# Antibody replacements against cysteine proteinase inhibitor 8

The target is cysteine proteinase inhibitor 8 from *Striga asiatica*.

Target sequence: MSCCGSSSSCSVGSSGRVPWKPILKPRDSKVVGFGKFAASEYSKTMASNNEYLDFKSVTQGATRQVGSRLYVWIEIRARDLGHGGSTDRWRMDLYEEGGEKYLTSATKINN

Starting antibody Fv, numbered sequentially along each chain: VH: QVQLVQSGGGVVQPGRSLKLSCLASGYNVGFHYMNWVKQRPGRGLEWIGRIHFGIDDIHYNQDFKDRFTISRDKSKNTLYLQMNSLRPEDTAVYYCARIGLFGLDDWGQGTLVTVSS VL: DIQMTQSPSTLSASVGDRVTITCKASENIFNALSWYQQKPGKAPKLLIYGASNLQTGVPSRFSGSGSGTDFTLTISSLQPDDFATYYCGQYDFESTTFGQGTKVEVK

Structure prediction before any mutation:
């Protein structure tokens, strides 16, 4: 049984495929670390457009271990300091492999 | 506005090749996977695969990996599907689509490919 | 691979009816399920993401529910614009699998 996001460790089953695991502790330091990484990577890429995301919190998410990759999606709250400073919800997808993180999606959630 | 504009379809003979294009605009392509989806006439949807524009990460449906190649050109914001050794069962509408919020949130208009003698 | 099974394959309904379509995953997919609407000659359109979240611009008569393996799309009061084929689809980062579709047609 895998338990990423709610603890500091995850294990891979016999086939290298595990089901999605909800993040039970969104304030856990590893989960917050994913959120900060996502906001930072978005900001680095979008700096020429004067977009800077100030990370506030992770509200929910899930993880899935597939072989050497830990896939993560999270919803974060972040403030765009470059465009009026509203706090919005963002869906961020990323994966971690070999000690490196890769931001694979960043989408503002419209209400 | 997200827009996915497709081109490159047509009628071809079995055994030939065809390359489909999908031009993306209205969003930062570097933050998304882009997908190809097949739909045979009167049939359901069948996922072919996806590529991430920013990090060049590719995943395929095994049924297509031997004859179909997905690629992209970041400078042109264009997704490609190279189809080789075409067969009559490849006759279909081919869609490109963006992955967003757990789903394919924006789709191209579709490109018809007809494989016949 | 994860298989998605929809029921029914075809559904006849009248304007004003409550319509329910189900989708069953062959393994636990948490809430990683989407619903799509497709009309003849048109591309599919995302309706519901994450099992229950309404995509922007989709009328509130559409709703989704479920988690794990069993999912439901509901149209609370069918409108003329809702006669179409509906697909469920799962997303696990490495693949996508669609149900076979449910055609909703005029009774």
């Amino acid at each position: 049984m895998s338990c990423c996001g709610s603890s500091s460790s995850c294990s891979v089953g016999s086939s290298g495929r595990v089901p999605w695991k909800p993040i039970l502790k969104p304030r856990d330091s590893k989960v917050v670390g994913f959120g900060k990484f996502a906001a930072s990577e978005y900001s680095k890429t979008m700096a020429s457009n004067n977009e800077y995301l100030d990370f506030k919190s992770v509200t929910q998410g899930a993880t899935r271990q597939v072989g050497s990759r830990l896939y993560v999606w999270i919803e974060i709250r972040a403030r765009d300091l470059g465009h009026g400073g509203s706090t919005d919800r963002w869906r961020m997808d990323l994966y971690e492999e070999g000690g490196e993180k890769y931001l694979t999606s960043a989408t503002k959630i419209n209400n | 506005q997200v827009q996915l504009v497709q081109s490159g379809g047509g009628v071809v003979q079995p055994g030939r090749s065809l390359k489909l294009s999908c031009l993306a605009s209205g969003y930062n392509v570097g933050f998304h996977y882009m997908n190809w989806v097949k739909q045979r006439p009167g049939r359901g949807l069948e996922w072919i695969g996806r590529i991430h524009f920013g990090i060049d990460d590719i995943h395929y449906n095994q049924d297509f990996k031997d004859r179909f190649t997905i690629s992209r050109d970041k400078s042109k914001n264009t997704l490609y599907l190279q189809m080789n050794s075409l067969r009559p069962e490849d006759t279909a509408v081919y869609y490109c689509a963006r992955i967003g919020l757990f789903g394919l949130d924006d789709w191209g208009q579709g490109t018809l490919v007809t494989v016949s003698s | 691979d994860i298989q998605m099974t929809q029921s029914p394959s075809t559904l006849s309904a009248s304007v004003g009816d409550r319509v329910t379509i189900t989708c069953k995953a062959s393994e636990n997919i948490f809430n990683a399920l989407s619903w799509y609407q497709q009309k003849p000659g048109k591309a599919p359109k995302l309706l519901i993401y994450g099992a229950s979240n309404l995509q922007t611009g989709v009328p509130s008569r559409f709703s989704g529910s479920g988690s794990g393996t069993d999912f439901t799309l509901t149209i609370s009061s069918l409108q003329p614009d809702d006669f179409a084929t509906y697909y469920c689809g799962q997303y696990d980062f490495e693949s996508t699998t669609f149900g076979q579709g449910t055609k909703v047609e005029v009774k």

All complexes here are modeled, and all binding outcomes are predicted from them rather than measured.

## Heavy-chain Phe31→Met/Asp57→Ile and light-chain Asp92→Trp

This triple mutant is expected to be a far weaker binder than the starting design, which remains the incumbent. Heavy-chain Phe31 rests against target Tyr42, Thr45, Met46 and Leu103. Heavy-chain Asp57 forms a salt bridge with target Arg69, and light-chain Asp92 pairs with target Arg17 and Arg64. The replacements remove that ring and both negative charges together. No reliable complex emerges, so the blame cannot be divided.

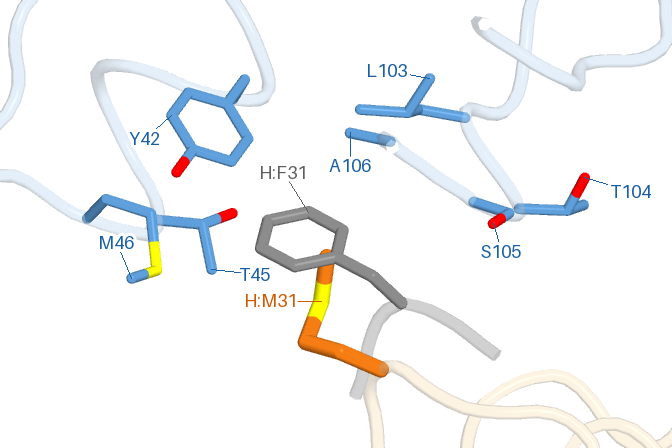
Heavy-chain Phe31→Met, old side chain gray and new orange, with target residues including Tyr42, Thr45, Met46 and Leu103 in blue. In every panel, a dashed line is a polar contact in that particular model; some don't hold up in repeat predictions, and the text doesn't count them.

## Light-chain Ile29→Leu

Leucine here is predicted to be helpful, and this mutant becomes the incumbent. Both isomers only graze target Trp20, so the contacts do not explain the gain. Moving the side-chain branch may subtly adjust the CDR-L1 loop.

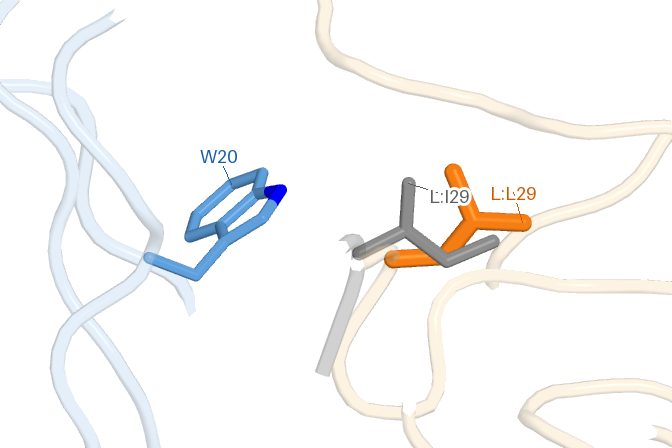
Light-chain Ile29→Leu beside target Trp20.

## Light-chain Asp92→Asn/Phe93→Leu

Predicted affinity is far lower with this CDR-L3 pair. In the incumbent, light-chain Asp92 bridges target Arg17 and Arg64, while light-chain Phe93 lies against target Trp20, Tyr71 and Asp93. Asparagine keeps the shape but loses the charge, and leucine stays hydrophobic but loses the ring. Either loss could matter, though the mutant's placement is too uncertain to tell.

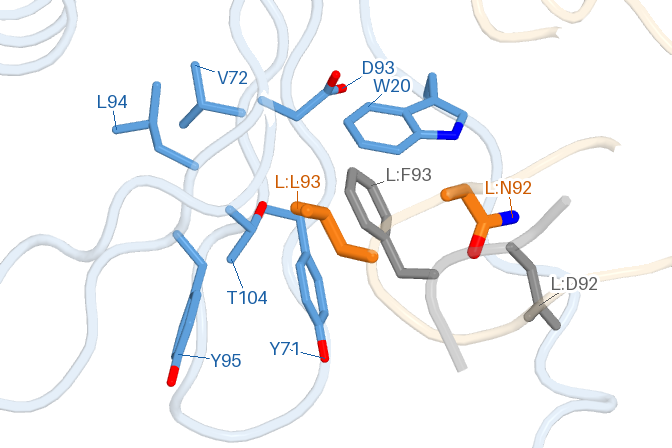
Light-chain Asp92→Asn/Phe93→Leu with target residues including Trp20, Tyr71 and Asp93.

## Heavy-chain Phe102→Tyr and light-chain Tyr91→Phe

Together these replacements are predicted to be very harmful. Heavy-chain Phe102 contacts target Trp73 and Arg91, whereas light-chain Tyr91 only brushes target Trp20 and Asp93. One ring gains a hydroxyl and the other loses one. Burying an unpaired hydroxyl can be costly, but without a dependable complex that explanation remains a guess.

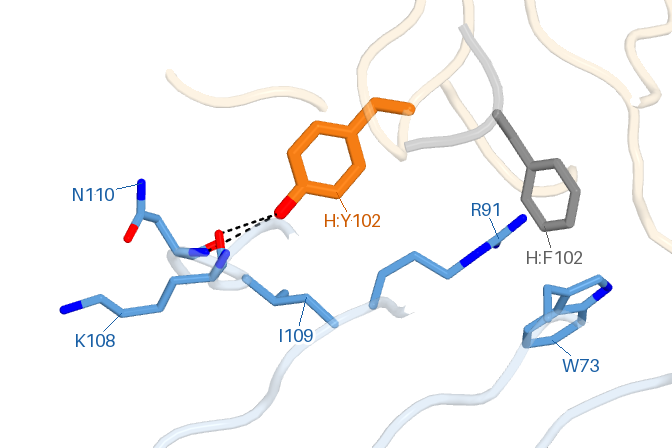
Heavy-chain Phe102→Tyr with target residues including Trp73, Arg91 and Ile109.

## Heavy-chain Phe31→Lys

The lysine mutant is expected to be a much weaker binder than the incumbent. A flexible, charged side chain replaces the CDR-H1 ring that covers target Tyr42, Thr45, Met46 and Leu103. Losing that largely hydrophobic packing plausibly hurts in this sequence background, although the new contacts cannot be assigned with confidence.

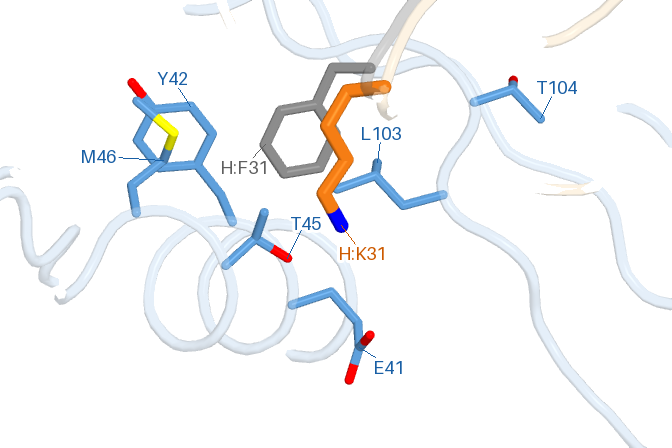
Heavy-chain Phe31→Lys, laid onto the incumbent's pose, near target Tyr42, Thr45, Met46 and Leu103.

## Heavy-chain Phe31→Tyr/Ile55→Asn and light-chain Asp92→Gly

This combination has far lower predicted affinity. Heavy-chain Tyr31 fails to keep the phenylalanine's contacts, and light-chain Gly92 gives up both salt bridges. Heavy-chain Asn55 hydrogen-bonds to target Tyr95, replacing isoleucine's packing there.

The antibody also shifts. Heavy-chain Leu101 moves onto target Tyr42, Thr45 and Leu103, while heavy-chain Tyr33 and His52 leave target Thr104. The new contacts apparently do not repay the losses.

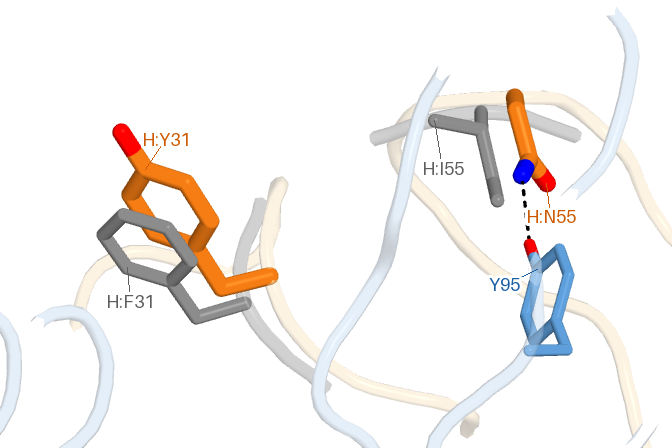
Heavy-chain Phe31→Tyr/Ile55→Asn with target Tyr95, the old binder laid onto the new pose.

## Heavy-chain Leu101→Phe

Phenylalanine here is predicted to be harmless but offers no advantage, so the incumbent stays. Leucine touches target Arg91 and Thr107, and the ring keeps only Arg91. Meanwhile heavy-chain Phe102 gains contact with target Trp20, suggesting a roughly even trade within CDR-H3.

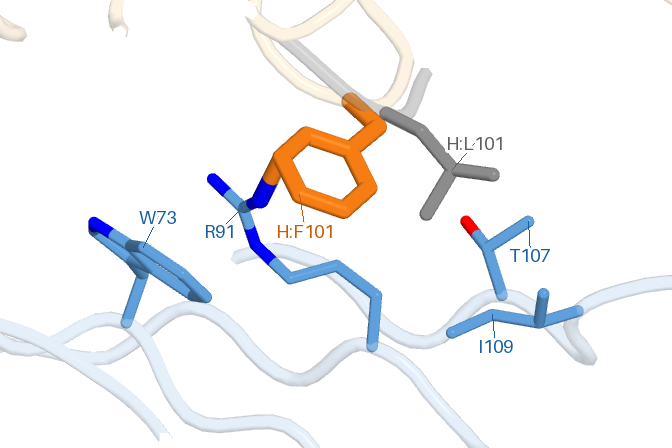
Heavy-chain Leu101→Phe with target Trp73, Arg91, Thr107 and Ile109.

## Heavy-chain Asn28→Tyr and light-chain Leu29→Arg/Asp92→Glu

A far weaker binder is expected from these three replacements. Heavy-chain residue 28 switches from target Met46 to Thr45, and light-chain residue 29 still only skims target Trp20. Light-chain Glu92 retains both salt bridges and adds packing and a hydrogen bond with Trp20.

Nearby, light-chain Phe93 gains target Val72 and Leu94, while light-chain Glu94 exchanges its hydrogen bond to target Tyr71 for a salt bridge with target Arg64. These contacts do not explain the decline: a richer-looking interface need not be predicted to bind better.

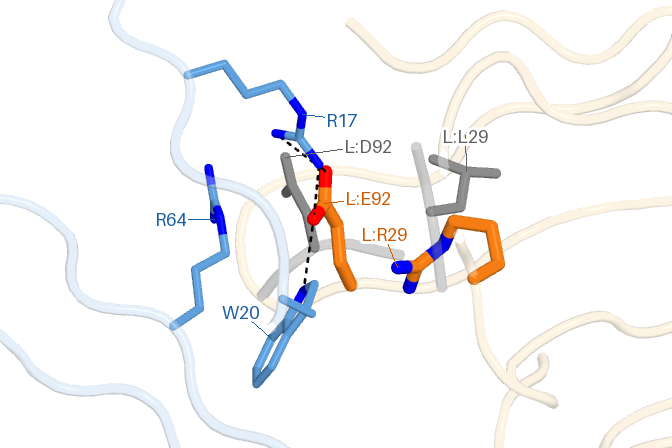
Light-chain Leu29→Arg/Asp92→Glu with target Arg17, Trp20 and Arg64.

## Light-chain Phe30→Asn

This single replacement is predicted to be severely harmful. In the incumbent, light-chain Phe30 nestles against target Trp20, Ala62 and Trp73. The mutant cannot be placed reliably, but a small polar amide is probably a poor substitute for a ring beside two tryptophans.

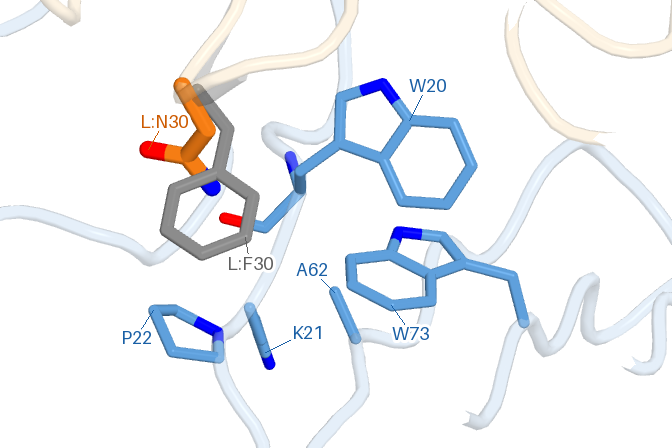
Light-chain Phe30→Asn, laid onto the incumbent's pose, near target Trp20, Pro22, Ala62 and Trp73.

## Heavy-chain Phe31→Ser/Asp57→Gln and light-chain Phe93→Gln

Predicted affinity falls far below the incumbent's. Neutral polar groups replace the heavy-chain ring on the target's Tyr42 patch, the heavy-chain charge facing target Arg69, and the light-chain ring against target Trp20, Tyr71 and Asp93. Both packing and charge pairing may suffer, but there is no trustworthy complex to inspect.

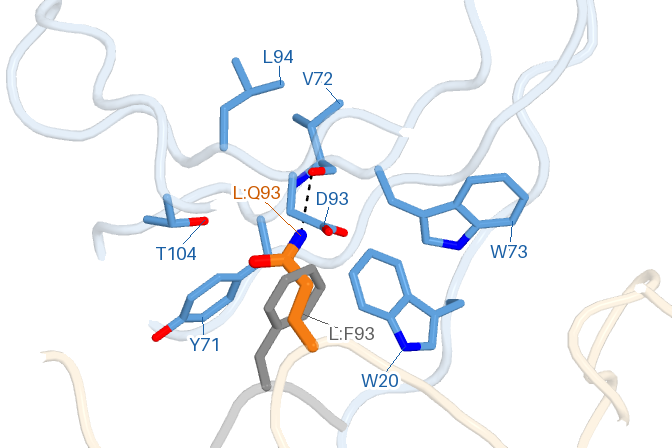
Light-chain Phe93→Gln with target residues including Trp20, Tyr71 and Asp93.

## Heavy-chain Phe31→Val and light-chain Leu29→Ile

This mutant is expected to be a weaker binder. Of the ring's partners, heavy-chain Val31 keeps only target Leu103, though its backbone hydrogen-bonds to that of target Ser105. Heavy-chain Asn28 gains a hydrogen bond to target Thr45. Light-chain Ile29 still grazes target Trp20, but it reverses an earlier gain, so valine cannot be assigned the whole loss.

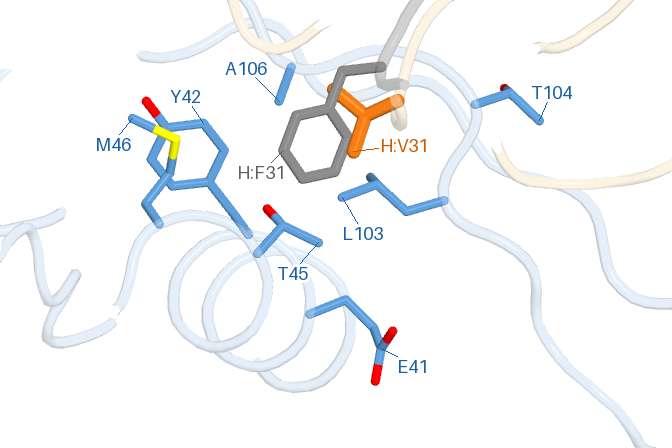
Heavy-chain Phe31→Val with target residues including Tyr42, Thr45, Met46 and Leu103.

## Heavy-chain Asp57→His

Histidine at this CDR-H2 position is predicted to be very harmful. Aspartate pairs with target Arg69, and a bulkier, mostly neutral histidine cannot reproduce that salt bridge. Although the mutant's binding geometry is unresolved, this isolated replacement suggests that the negative charge matters.

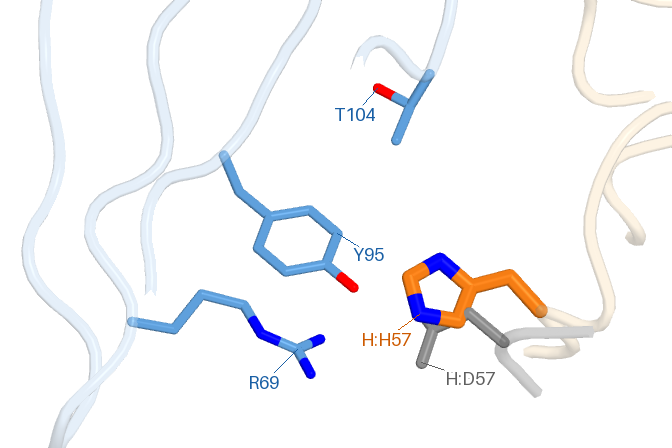
Heavy-chain Asp57→His with target Arg69, Tyr95 and Thr104.

## Heavy-chain Gly100→Leu/Leu101→Ala

Predicted affinity is higher, and both replacements join light-chain Leu29 in the new incumbent. Heavy-chain Gly100 has no persistent target contact, whereas Leu100 reaches target Thr107. Heavy-chain Ala101 relinquishes Thr107 but keeps target Arg91, and heavy-chain Phe102 gains target Trp20. Moving the bulk one position along CDR-H3 may improve the fit, but neither replacement is tested alone.

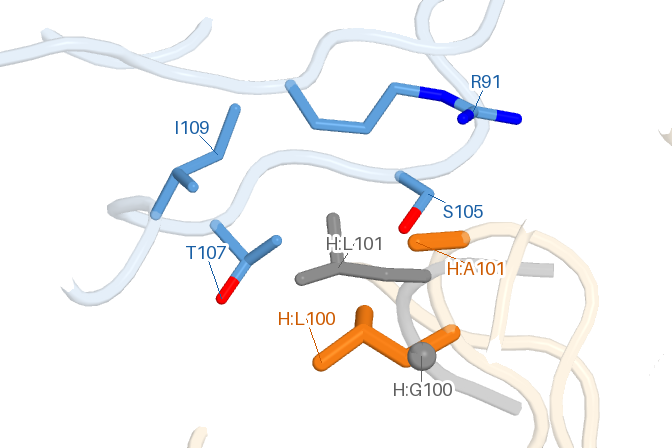
Heavy-chain Gly100→Leu/Leu101→Ala with target Arg91, Ser105, Thr107 and Ile109.

## Heavy-chain Tyr33→Thr

With threonine here, the antibody is expected to be a much weaker binder. Heavy-chain Tyr33 presses against target Thr104, which the shorter side chain scarcely reaches. A salt bridge gained between light-chain Asp92 and target Arg64 does not compensate. The ring's reach appears important.

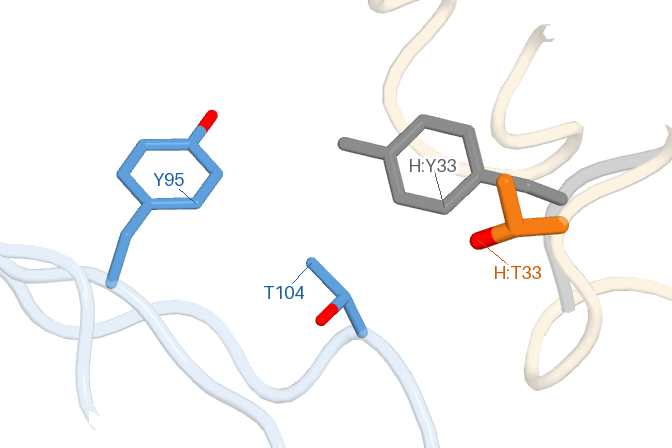
Heavy-chain Tyr33→Thr with target Tyr95 and Thr104.

## Heavy-chain Ile99→Asp

Aspartate leaves predicted affinity essentially unchanged, and the incumbent stays. Neither side chain makes lasting contact with the target, which may explain why such different chemistry is tolerated. Elsewhere, light-chain Asp92 gains a salt bridge with target Arg64, while heavy-chain Ile55 loses target Tyr95.

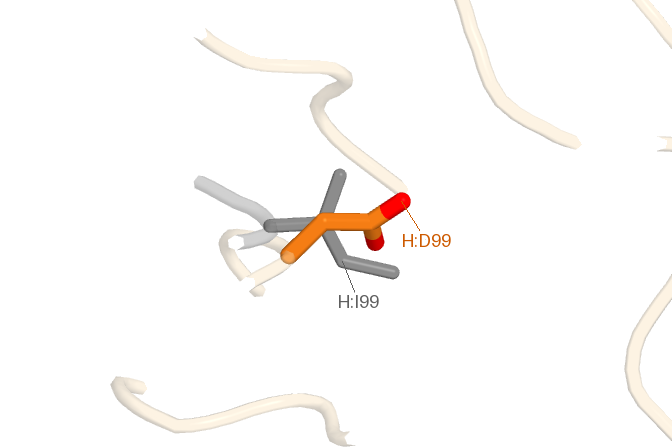
Heavy-chain Ile99→Asp, with no target residue close enough to draw.

## Heavy-chain Phe31→Lys/Phe53→Leu/Ile99→Asp

The three replacements together are predicted to be helpful, and all are carried forward. Heavy-chain Lys31 keeps only target Thr45 from the ring's patch, and heavy-chain positions 53 and 99 have no stable target contact before or after.

Other heavy-chain contacts rearrange. Ile55 moves from target Tyr95 to Tyr102, and Asp57 settles against Tyr95. Leu100 trades packing against target Thr107 for a hydrogen bond from its own backbone, and Phe102 loses target Trp20.

Lys31 alone is predicted to be very harmful in an earlier incumbent, and Asp99 alone harmless. Lysine's effect therefore seems to depend on context, perhaps on Leu53, Asp99 or the remodeled CDR-H3. No single replacement can take the credit.

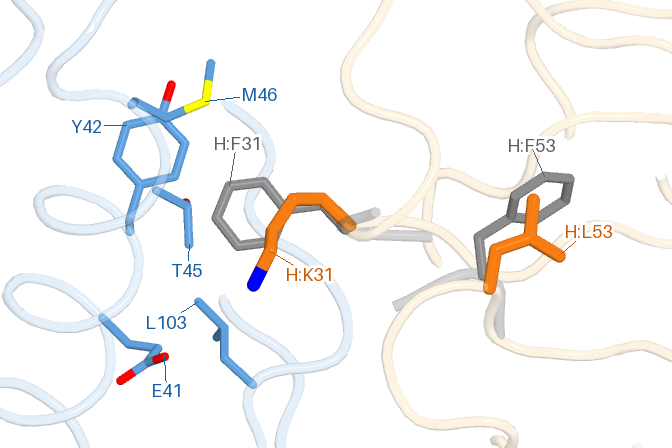
Heavy-chain Phe31→Lys/Phe53→Leu with target Glu41, Tyr42, Thr45, Met46 and Leu103.

## The final design and what the target favors

The best design carries heavy-chain Phe31→Lys/Phe53→Leu/Ile99→Asp/Gly100→Leu/Leu101→Ala and light-chain Ile29→Leu. Its predicted affinity is far higher than the starting design's, and its interface is modeled with confidence.

Final sequence: VH: QVQLVQSGGGVVQPGRSLKLSCLASGYNVGKHYMNWVKQRPGRGLEWIGRIHLGIDDIHYNQDFKDRFTISRDKSKNTLYLQMNSLRPEDTAVYYCARDLAFGLDDWGQGTLVTVSS VL: DIQMTQSPSTLSASVGDRVTITCKASENLFNALSWYQQKPGKAPKLLIYGASNLQTGVPSRFSGSGSGTDFTLTISSLQPDDFATYYCGQYDFESTTFGQGTKVEVK

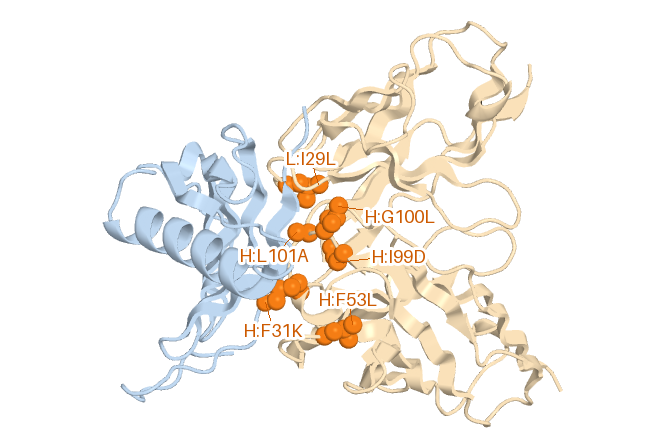
The final complex, target pale blue and binder pale orange, with side chains that differ from the start as orange spheres.

The predictions favor aromatic rings against the target's aromatic surface: light-chain Phe30 on Trp20 and Trp73, and light-chain Phe93 on Trp20 and Tyr71. They also favor keeping heavy-chain Tyr33 on target Thr104, whose backbone hydrogen-bonds to heavy-chain His52, and heavy-chain Phe102 on target Arg91.

Acidic side chains are favored opposite several target arginines, with heavy-chain Asp57 facing Arg69 and light-chain Asp92 facing Arg17 and Arg64. Light-chain Glu27 and Glu94 add salt bridges to that pair in the final model. The evidence is clearest for light-chain Phe30 and heavy-chain Tyr33 and Asp57, each of which is replaced alone.

The predicted gains come around these anchors, from leucine at light-chain 29, leucine followed by alanine at heavy-chain 100 and 101, and heavy-chain Lys31, Leu53 and Asp99 as a set. The predictions argue against shrinking the anchoring rings, neutralizing the paired acids, or giving up heavy-chain Phe31 without accompanying replacements.